The starting design is a 64-residue minibinder that lays three strands against a carbonic anhydrase from Rhodospirillales, pairing with a target strand and covering part of a nearby helix.

Target sequence: MGMLAAAPGLARAADYGRIDAFLVNCMDPRIVIASHRYMQAAGLAEGRYSQFVMAGGPLAVIADSFADWRKTFWDNLGATIQLHNIHRVVALSHRDCGAVRIAFGPEAVATPELETARHALLLGQFRQAVLAAHPTLTVETGIMALDGSVQAVV

Starting binder: QLSPEEAERLIDELAKELGLLVVTVKEPEGPIRVIENKNDNIKMIPASTPFEETAREMREVARQ

Co-folded model of the target and the binder:
């Protein structure tokens, strides 16, 4: 925010073309390719989305165990809005997430149903937090299975 | 009686009133509503559940 508080004209002068979305997801190597394919299927090929990657992805923005990373996330969201003119956030958690087990313990995700509930609630909190800070964005949230399929959360 | 849109608005209003987090997950067998209170008590019900029954479940979760 501070370093990128340039006037709107400066942000437009950087002309990145049409950057439609900001992807927020995990660094887990098993979902890297799948996440790209998901964005491509949504019409967002290479060069059409910016990205923020950290352990736990959008869930780390909400989980208290990773509170030290929150400022970094918010600063990067502010940066991509100013530099890339994104209006759309795509936030993907993924199944079998080590960061969620660390933050909530293995018992909180011990069954597929408990995992679904925990991820869905955290994604809902993430969506609320982003919209509270930036009400003009749209926020799409989903849970990615390891096969790359995504269950929407609304 | 209620349209789906009206039911969702009333559920959102009730969730705010009761201090609940309510989200919906797309599932192959139909959407599932997930309800959490401030004490980490969680309930899952079909999103197709009629509003009156949904409201009863929400109030029950809020009391836990």
């Amino acid at each position: 925010m501070g370093m990128l508080a340039a006037a709107p004209g400066l942000a437009r002068a950087a002309d990145y073309g049409r950057i439609d979305a900001f992807l927020v997801n995990c660094m887990d190597p098993r979902i890297v390719i799948a996440s790209h394919r998901y964005m491509q299927a949504a019409g967002l090929a290479e060069g059409r989305y910016s990205q923020f990657v950290m352990a736990g992805g959008p869930l780390a923005v909400i989980a208290d165990s990773f509170a030290d990373w929150r400022k970094t996330f918010w600063d990067n969201l502010g940066a991509t809005i100013q530099l890339h003119n994104i209006h759309r956030v795509v936030a993907l958690s993924h199944r079998d997430c080590g960061a969620v087990r660390i933050a909530f313990g293995p018992e909180a995700v011990a069954t597929p149903e408990l995992e679904t509930a925990r991820h869905a609630l955290l994604l809902g909190q993430f969506r609320q937090a982003v919209l509270a800070a930036h009400p003009t964005l749209t926020v799409e949230t989903g849970i990615m299975a390891l096969d790359g399929s995504v269950q929407a959360v609304v | 009686q209620l349209s789906p849109e009206e039911a969702e608005r009333l559920i959102d209003e009730l969730a705010k009133e009761l201090g609940l987090l309510v989200v919906t997950v797309k599932e192959p067998e139909g959407p599932i509503r997930v309800i959490e209170n401030k004490n980490d008590n969680i309930k899952m019900i079909p999103a197709s559940t009629p509003f009156e029954e949904t409201a009863r479940e929400m109030r029950e979760v809020a009391r836990q």

All structures here are computed models, and every effect on binding is an estimate that no experiment has tested.

The binder's T24 and K26 form backbone hydrogen bonds with the target's V154 and A152, while its K26 and E27 hydrogen-bond to target Q151. On the target helix, L21, V23, V34, E36 and I42 of the binder gather around L121. Binder E36 also makes a salt bridge with target R118. Each trial alters the best design so far, called the parent.

## Trial 1: E29S

Binder E29 sits in a loop and has no steady contact with the target. Does E29S, which shortens the side chain and removes its charge, matter?

It ranks far lower than the parent, and the binder can no longer be placed reliably. The contacts do not explain why, though the loop's shape or charge may be involved.

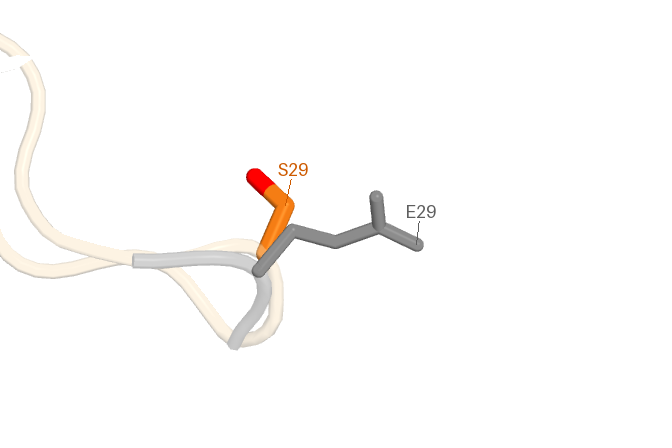
E29S is laid onto the parent's pose, with the old side chain gray and the new one orange; target residues, blue in other close-ups, are too distant to appear. Only one of the repeated predictions is pictured each time, with dashes for its possible hydrogen bonds; a bond that most other predictions lack is treated as absent in the text.

## Trial 2: V23L+E27D

On the binder's first strand, V23 rests against target A120, L121 and V153, and in the following loop E27 hydrogen-bonds to target Q151. Can both accept the conservative replacements V23L+E27D?

The pair is predicted to be very harmful, and no dependable pose emerges. Leucine may crowd the site, or aspartate may be too short, but their effects cannot be separated.

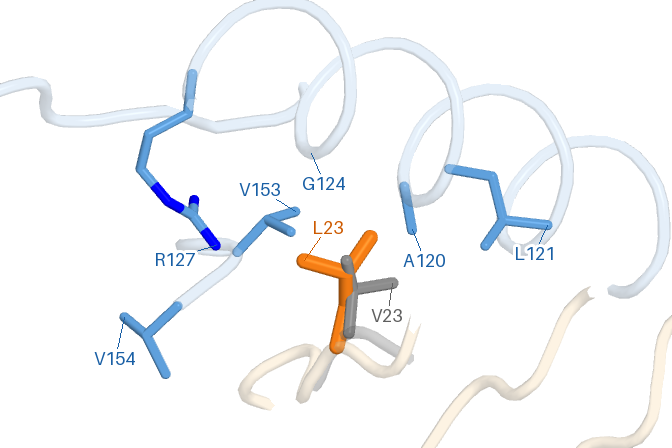
V23L is shown among target A120, L121, G124, R127, V153 and V154.

## Trial 3: E27L

What if the loop glutamate that bonds to target Q151 changes alone, becoming hydrophobic through E27L?

This variant ranks far lower. L27 finds no steady partner, and neighboring K26 loses both its backbone hydrogen bond to target Q151 and its packing against A152. Leucine may suit this polar spot poorly and unsettle the loop around it.

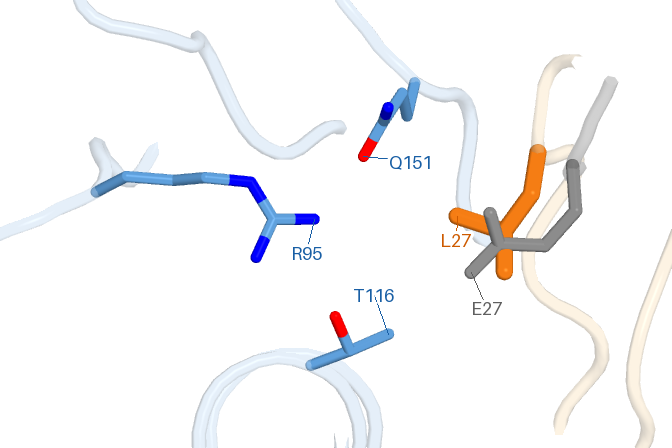
E27L appears with target R95, T116 and Q151.

## Trial 4: V23W

Binder V23 touches both the target helix, at A120 and L121, and the target strand, at V153. How does V23W fare, with its much larger hydrophobic surface?

It is predicted to be very harmful. The binder's position becomes uncertain, plausibly because the space between helix and strand cannot hold an indole ring.

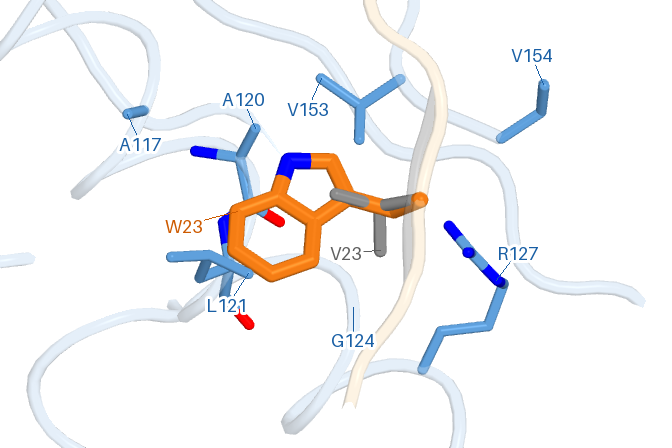
V23W is overlaid on the parent's pose near target residues including A120, L121 and V153.

## Trial 5: T24E+E36I

Binder T24 pairs with and leans against target V154, while E36, on the second strand, bridges to target R118 and touches L121. What follows when T24E+E36I adds a charge at one site and removes it at the other?

The design ranks far below the parent and has no convincing pose. Glutamate favors strands less than threonine does, and branched isoleucine may fit poorly beside the target helix. Either or both could be responsible.

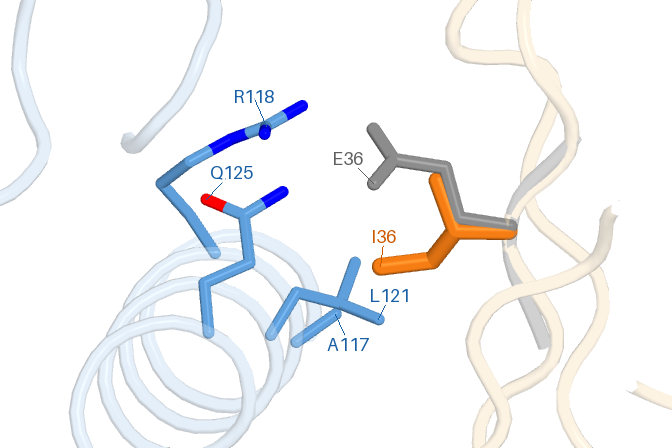
E36I is placed on the parent's pose beside target A117, R118, L121 and Q125.

## Trial 6: E36N

Can a shorter, neutral but still polar side chain, introduced by E36N, stand in for glutamate beside target R118 and L121?

The replacement is predicted to be very harmful, leaving no trustworthy arrangement of the complex. Asparagine cannot form the salt bridge, and it may hold a poorly satisfied amide against the target's leucine.

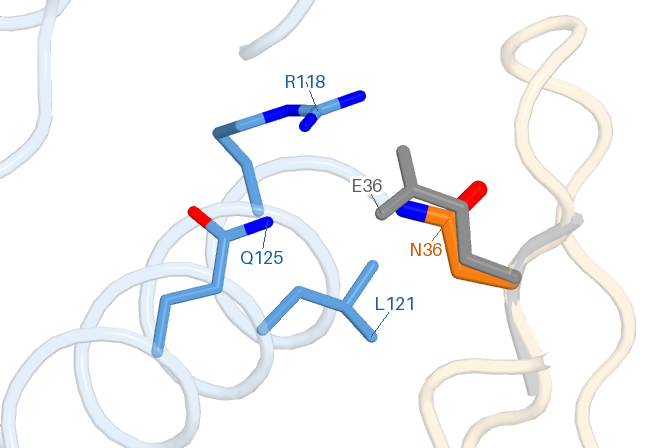
E36N is superimposed on the parent's pose with target R118, L121 and Q125.

## Trial 7: E36Q

E36Q preserves the length with which binder E36 reaches target R118 and L121, but drops the charge. Is matching the shape enough?

No, this variant also ranks far lower, and its pose is uncertain. The comparison suggests that a long polar side chain here needs the salt bridge to offset the cost of lying against hydrophobic surface.

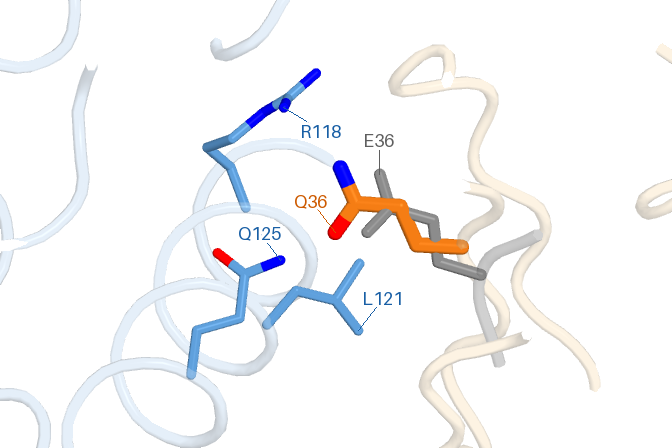
E36Q is drawn beside target R118, L121 and Q125.

## Trial 8: L21M+E29D

Binder L21, on the first strand, lies against target L121 and Q125, whereas E29 has no steady partner. What comes of L21M+E29D, which keeps one hydrophobic and the other acidic?

The pair ranks higher and becomes the parent. M21 retains the old contacts and extends to target G124 and Q128, while D29 still makes no lasting contact. Flexible methionine may follow the helix surface better, although neither replacement is tested alone, so neither can take the credit.

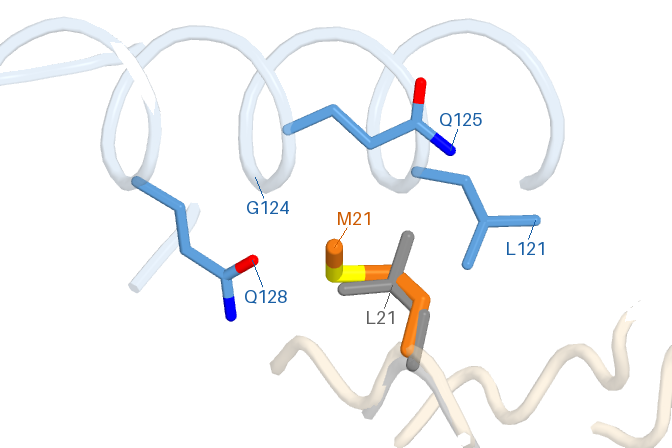
L21M is shown with target L121, G124, Q125 and Q128.

## Trial 9: V23I+E36V

Binder V23 still meets target A120, L121 and V153, and E36 still meets R118 and L121. Do the strand-favoring, hydrophobic residues of V23I+E36V suit these sites?

Together they are predicted to be very harmful, and the model cannot settle on a placement. Extra bulk at 23, branching at 36 and the missing salt bridge are all possible contributors.

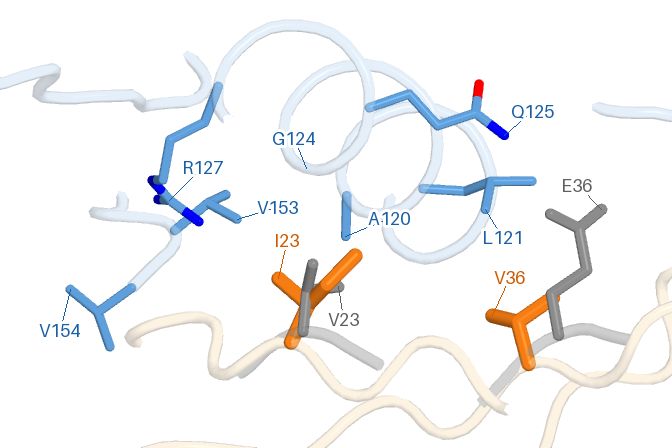
V23I+E36V appears near target residues including A120, L121, Q125 and V153.

## Trial 10: M21R

Binder M21 stretches along target L121, G124, Q125 and Q128. With glutamines there offering hydrogen bonds, what does the long, charged side chain of M21R do?

It ranks far lower than the parent. The binder adopts a different pose, with R21 against target E113. The charge probably suits the patch around target L121 poorly and may favor a more acidic neighborhood.

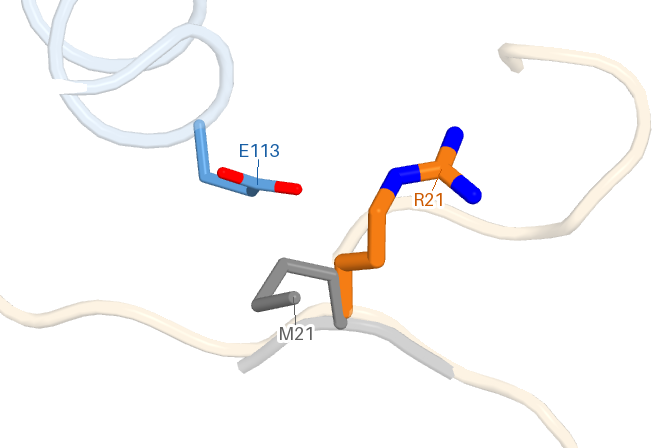
M21R is shown near target E113, with the parent laid onto the new pose.

## Trial 11: E36N with M21 and D29

Binder E36 keeps its contacts with target R118 and L121, but the parent now carries L21M+E29D. Does E36N behave differently in this setting?

Again it is predicted to be very harmful, with no reliable pose. Whatever the inherited pair contributes, it apparently cannot make up for an amide at this position.

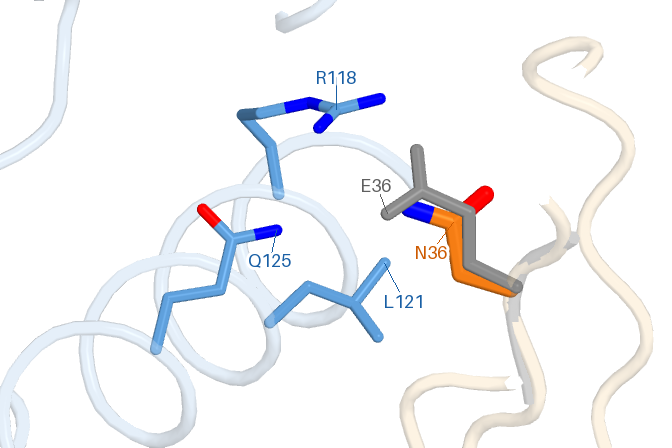
E36N is laid onto the current parent's pose beside target R118, L121 and Q125.

## Trial 12: V23A+E36K

V23A+E36K trims the binder valine that touches target A120, L121 and V153, and reverses the charge facing R118 and L121. How does the interface respond?

The variant ranks far lower, and where it sits is unclear. Lysine may repel target R118, and alanine may leave a gap at 23, but this trial cannot apportion the blame.

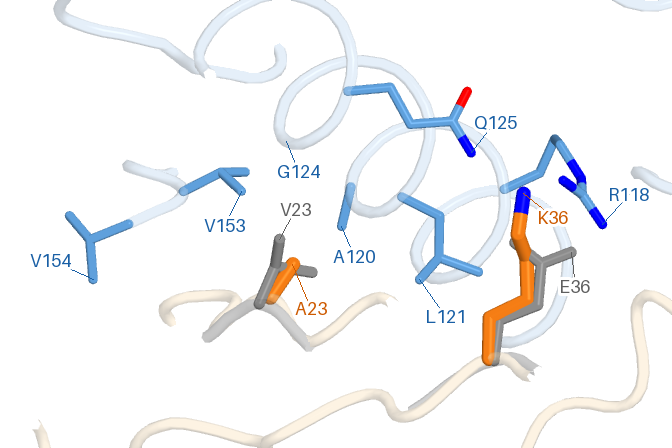
V23A+E36K is overlaid on the parent's pose near target residues including R118, A120, L121 and V153.

## Trial 13: E36A

And what if E36A cuts the binder side chain that meets target R118 and L121 back to a methyl group?

This replacement is predicted to be helpful and is carried forward. A36 still touches target L121, and binder D40, on the third strand, takes over the salt bridge to R118. Binder M44 gains contact with target A117, while V23 and V34 lose theirs with L121.

Alanine's small size may let the sheet settle differently and bring another acidic residue within reach. That would explain why the larger neutral replacements at 36 fare so differently.

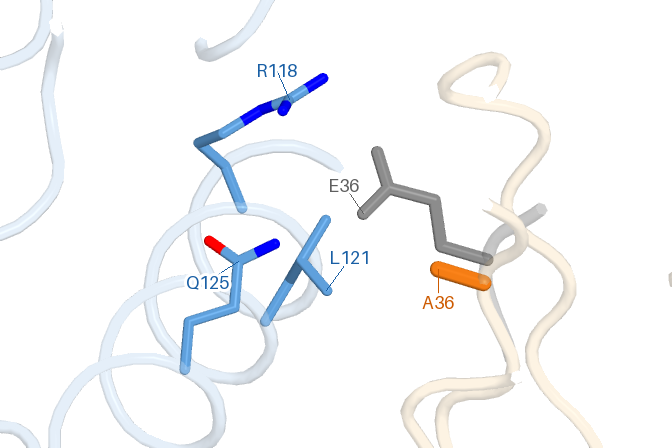
E36A is shown with target R118, L121 and Q125.

## Trial 14: T54V

T54 lies in the binder's second helix, without steady target contact. Does exchanging its hydroxyl for a methyl, in T54V, make a difference?

It is predicted to be harmless, ranking about level with the parent, and is not kept. V54 likewise stays off the target, so a similarly sized residue probably leaves the interface undisturbed.

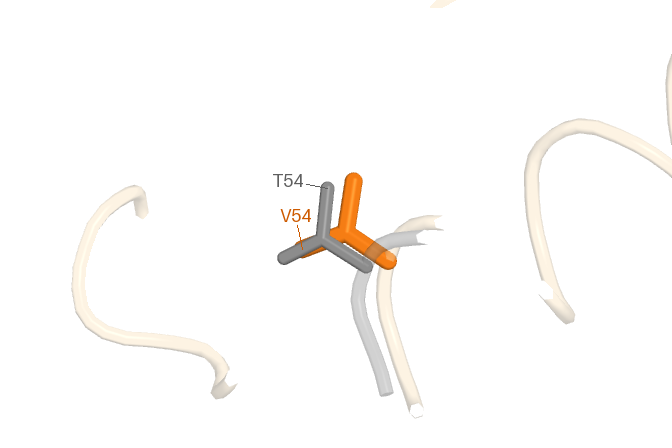
T54V is shown with no target residue near enough to draw.

## Trial 15: E27K

Binder E27 hydrogen-bonds to target Q151. What happens when E27K reverses the charge at this loop position?

The design ranks higher and becomes the parent. Yet K27 only grazes target Q151, and binder K26 loses its backbone hydrogen bond to that residue, so the contacts do not account for the gain. Set beside E27L, which was tried on an earlier parent, this suggests that a long, water-compatible side chain matters more here than the bond itself.

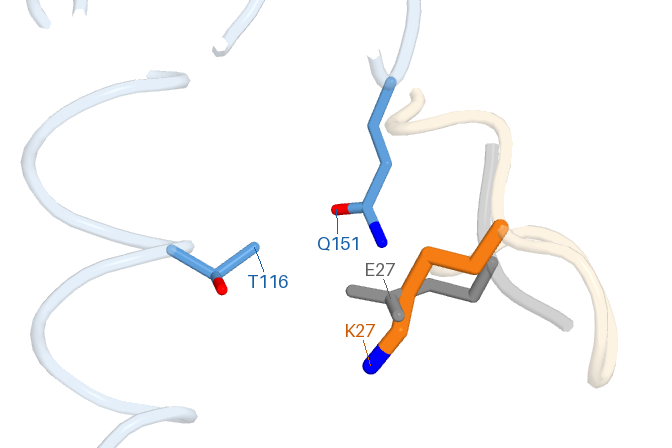
E27K appears beside target T116 and Q151.

## Trial 16: V34I+D40A

On the binder's second strand, V34 now rests against target A117 and A120, while D40 pairs with target R118. How does V34I+D40A balance added hydrophobic bulk against a lost charge?

It ranks lower, so the parent stays. I34 touches the same alanines and binder I42 gains contact with target A117, but A40 hardly reaches R118. Losing the salt bridge is the likeliest cause, though an effect of V34I cannot be excluded.

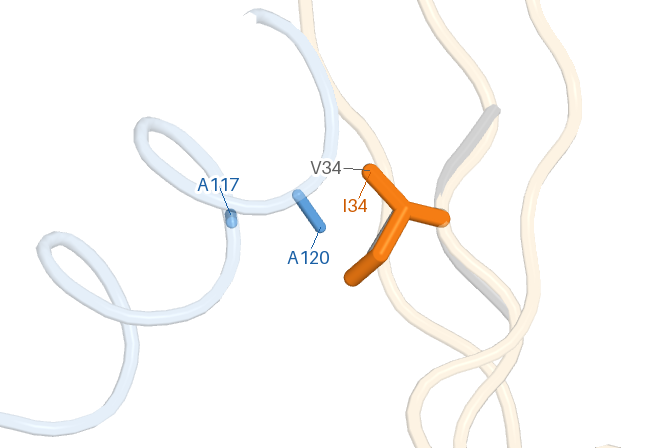
V34I is drawn with target A117 and A120.

## Trial 17: P28F

Binder P28, in the loop, only brushes target Q151. Can the aromatic ring introduced by P28F make more of this position?

The replacement is predicted to be harmful and is dropped. F28 makes no sustained contact with the target. Proline may help hold the loop's shape, a restraint that phenylalanine would remove.

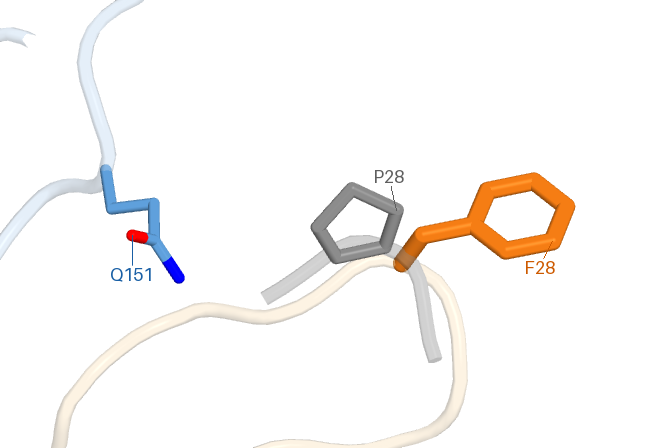
P28F is shown near target Q151.

## What this target wants from a binder

The best design comes from trial 15 and carries L21M+E27K+E29D+E36A. It ranks far higher than the starting design, and its interface is predicted with confidence.

Final binder: QLSPEEAERLIDELAKELGLMVVTVKKPDGPIRVIANKNDNIKMIPASTPFEETAREMREVARQ

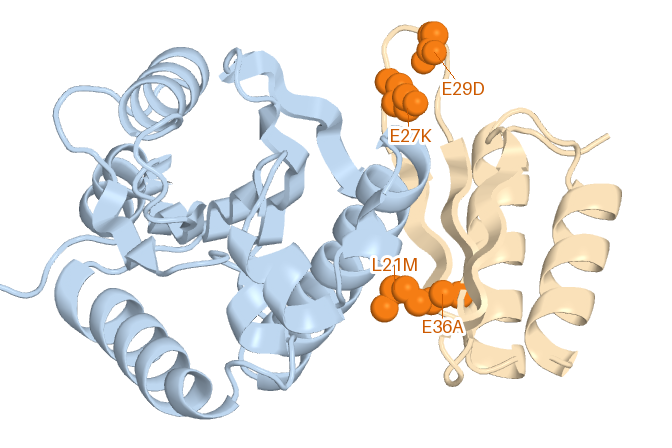
The whole final complex shows the target in pale blue, the binder in pale orange and the side chains that differ from the start as orange spheres.

The predictions favor a binder that pairs its backbone with the target strand, through T24 and K26 to target V154 and A152, and covers the helix with hydrophobic side chains. Binder M21, A36 and I42 surround target L121, with M21 reaching on to Q128. Binder V23 spans target A120 and V153, V25 meets T116, V34 covers A117 and A120, and M44 lies against E113 and A117.

Position 21 does best with a flexible hydrophobic residue, and poorly with arginine. Valine is the safest choice at 23, although only tryptophan is tested there alone. Target R118 appears to want an acidic partner, and the favored arrangement is a small alanine at binder position 36 with D40 supplying the charge. Amides at 36 are best avoided, and isoleucine, valine and lysine there appear only in pairs that rank far lower.

The binder's loop matters even where it scarcely touches the target. There the predictions favor lysine at 27, proline at 28 and an acidic residue at 29, and they disfavor leucine, phenylalanine and serine at those respective positions.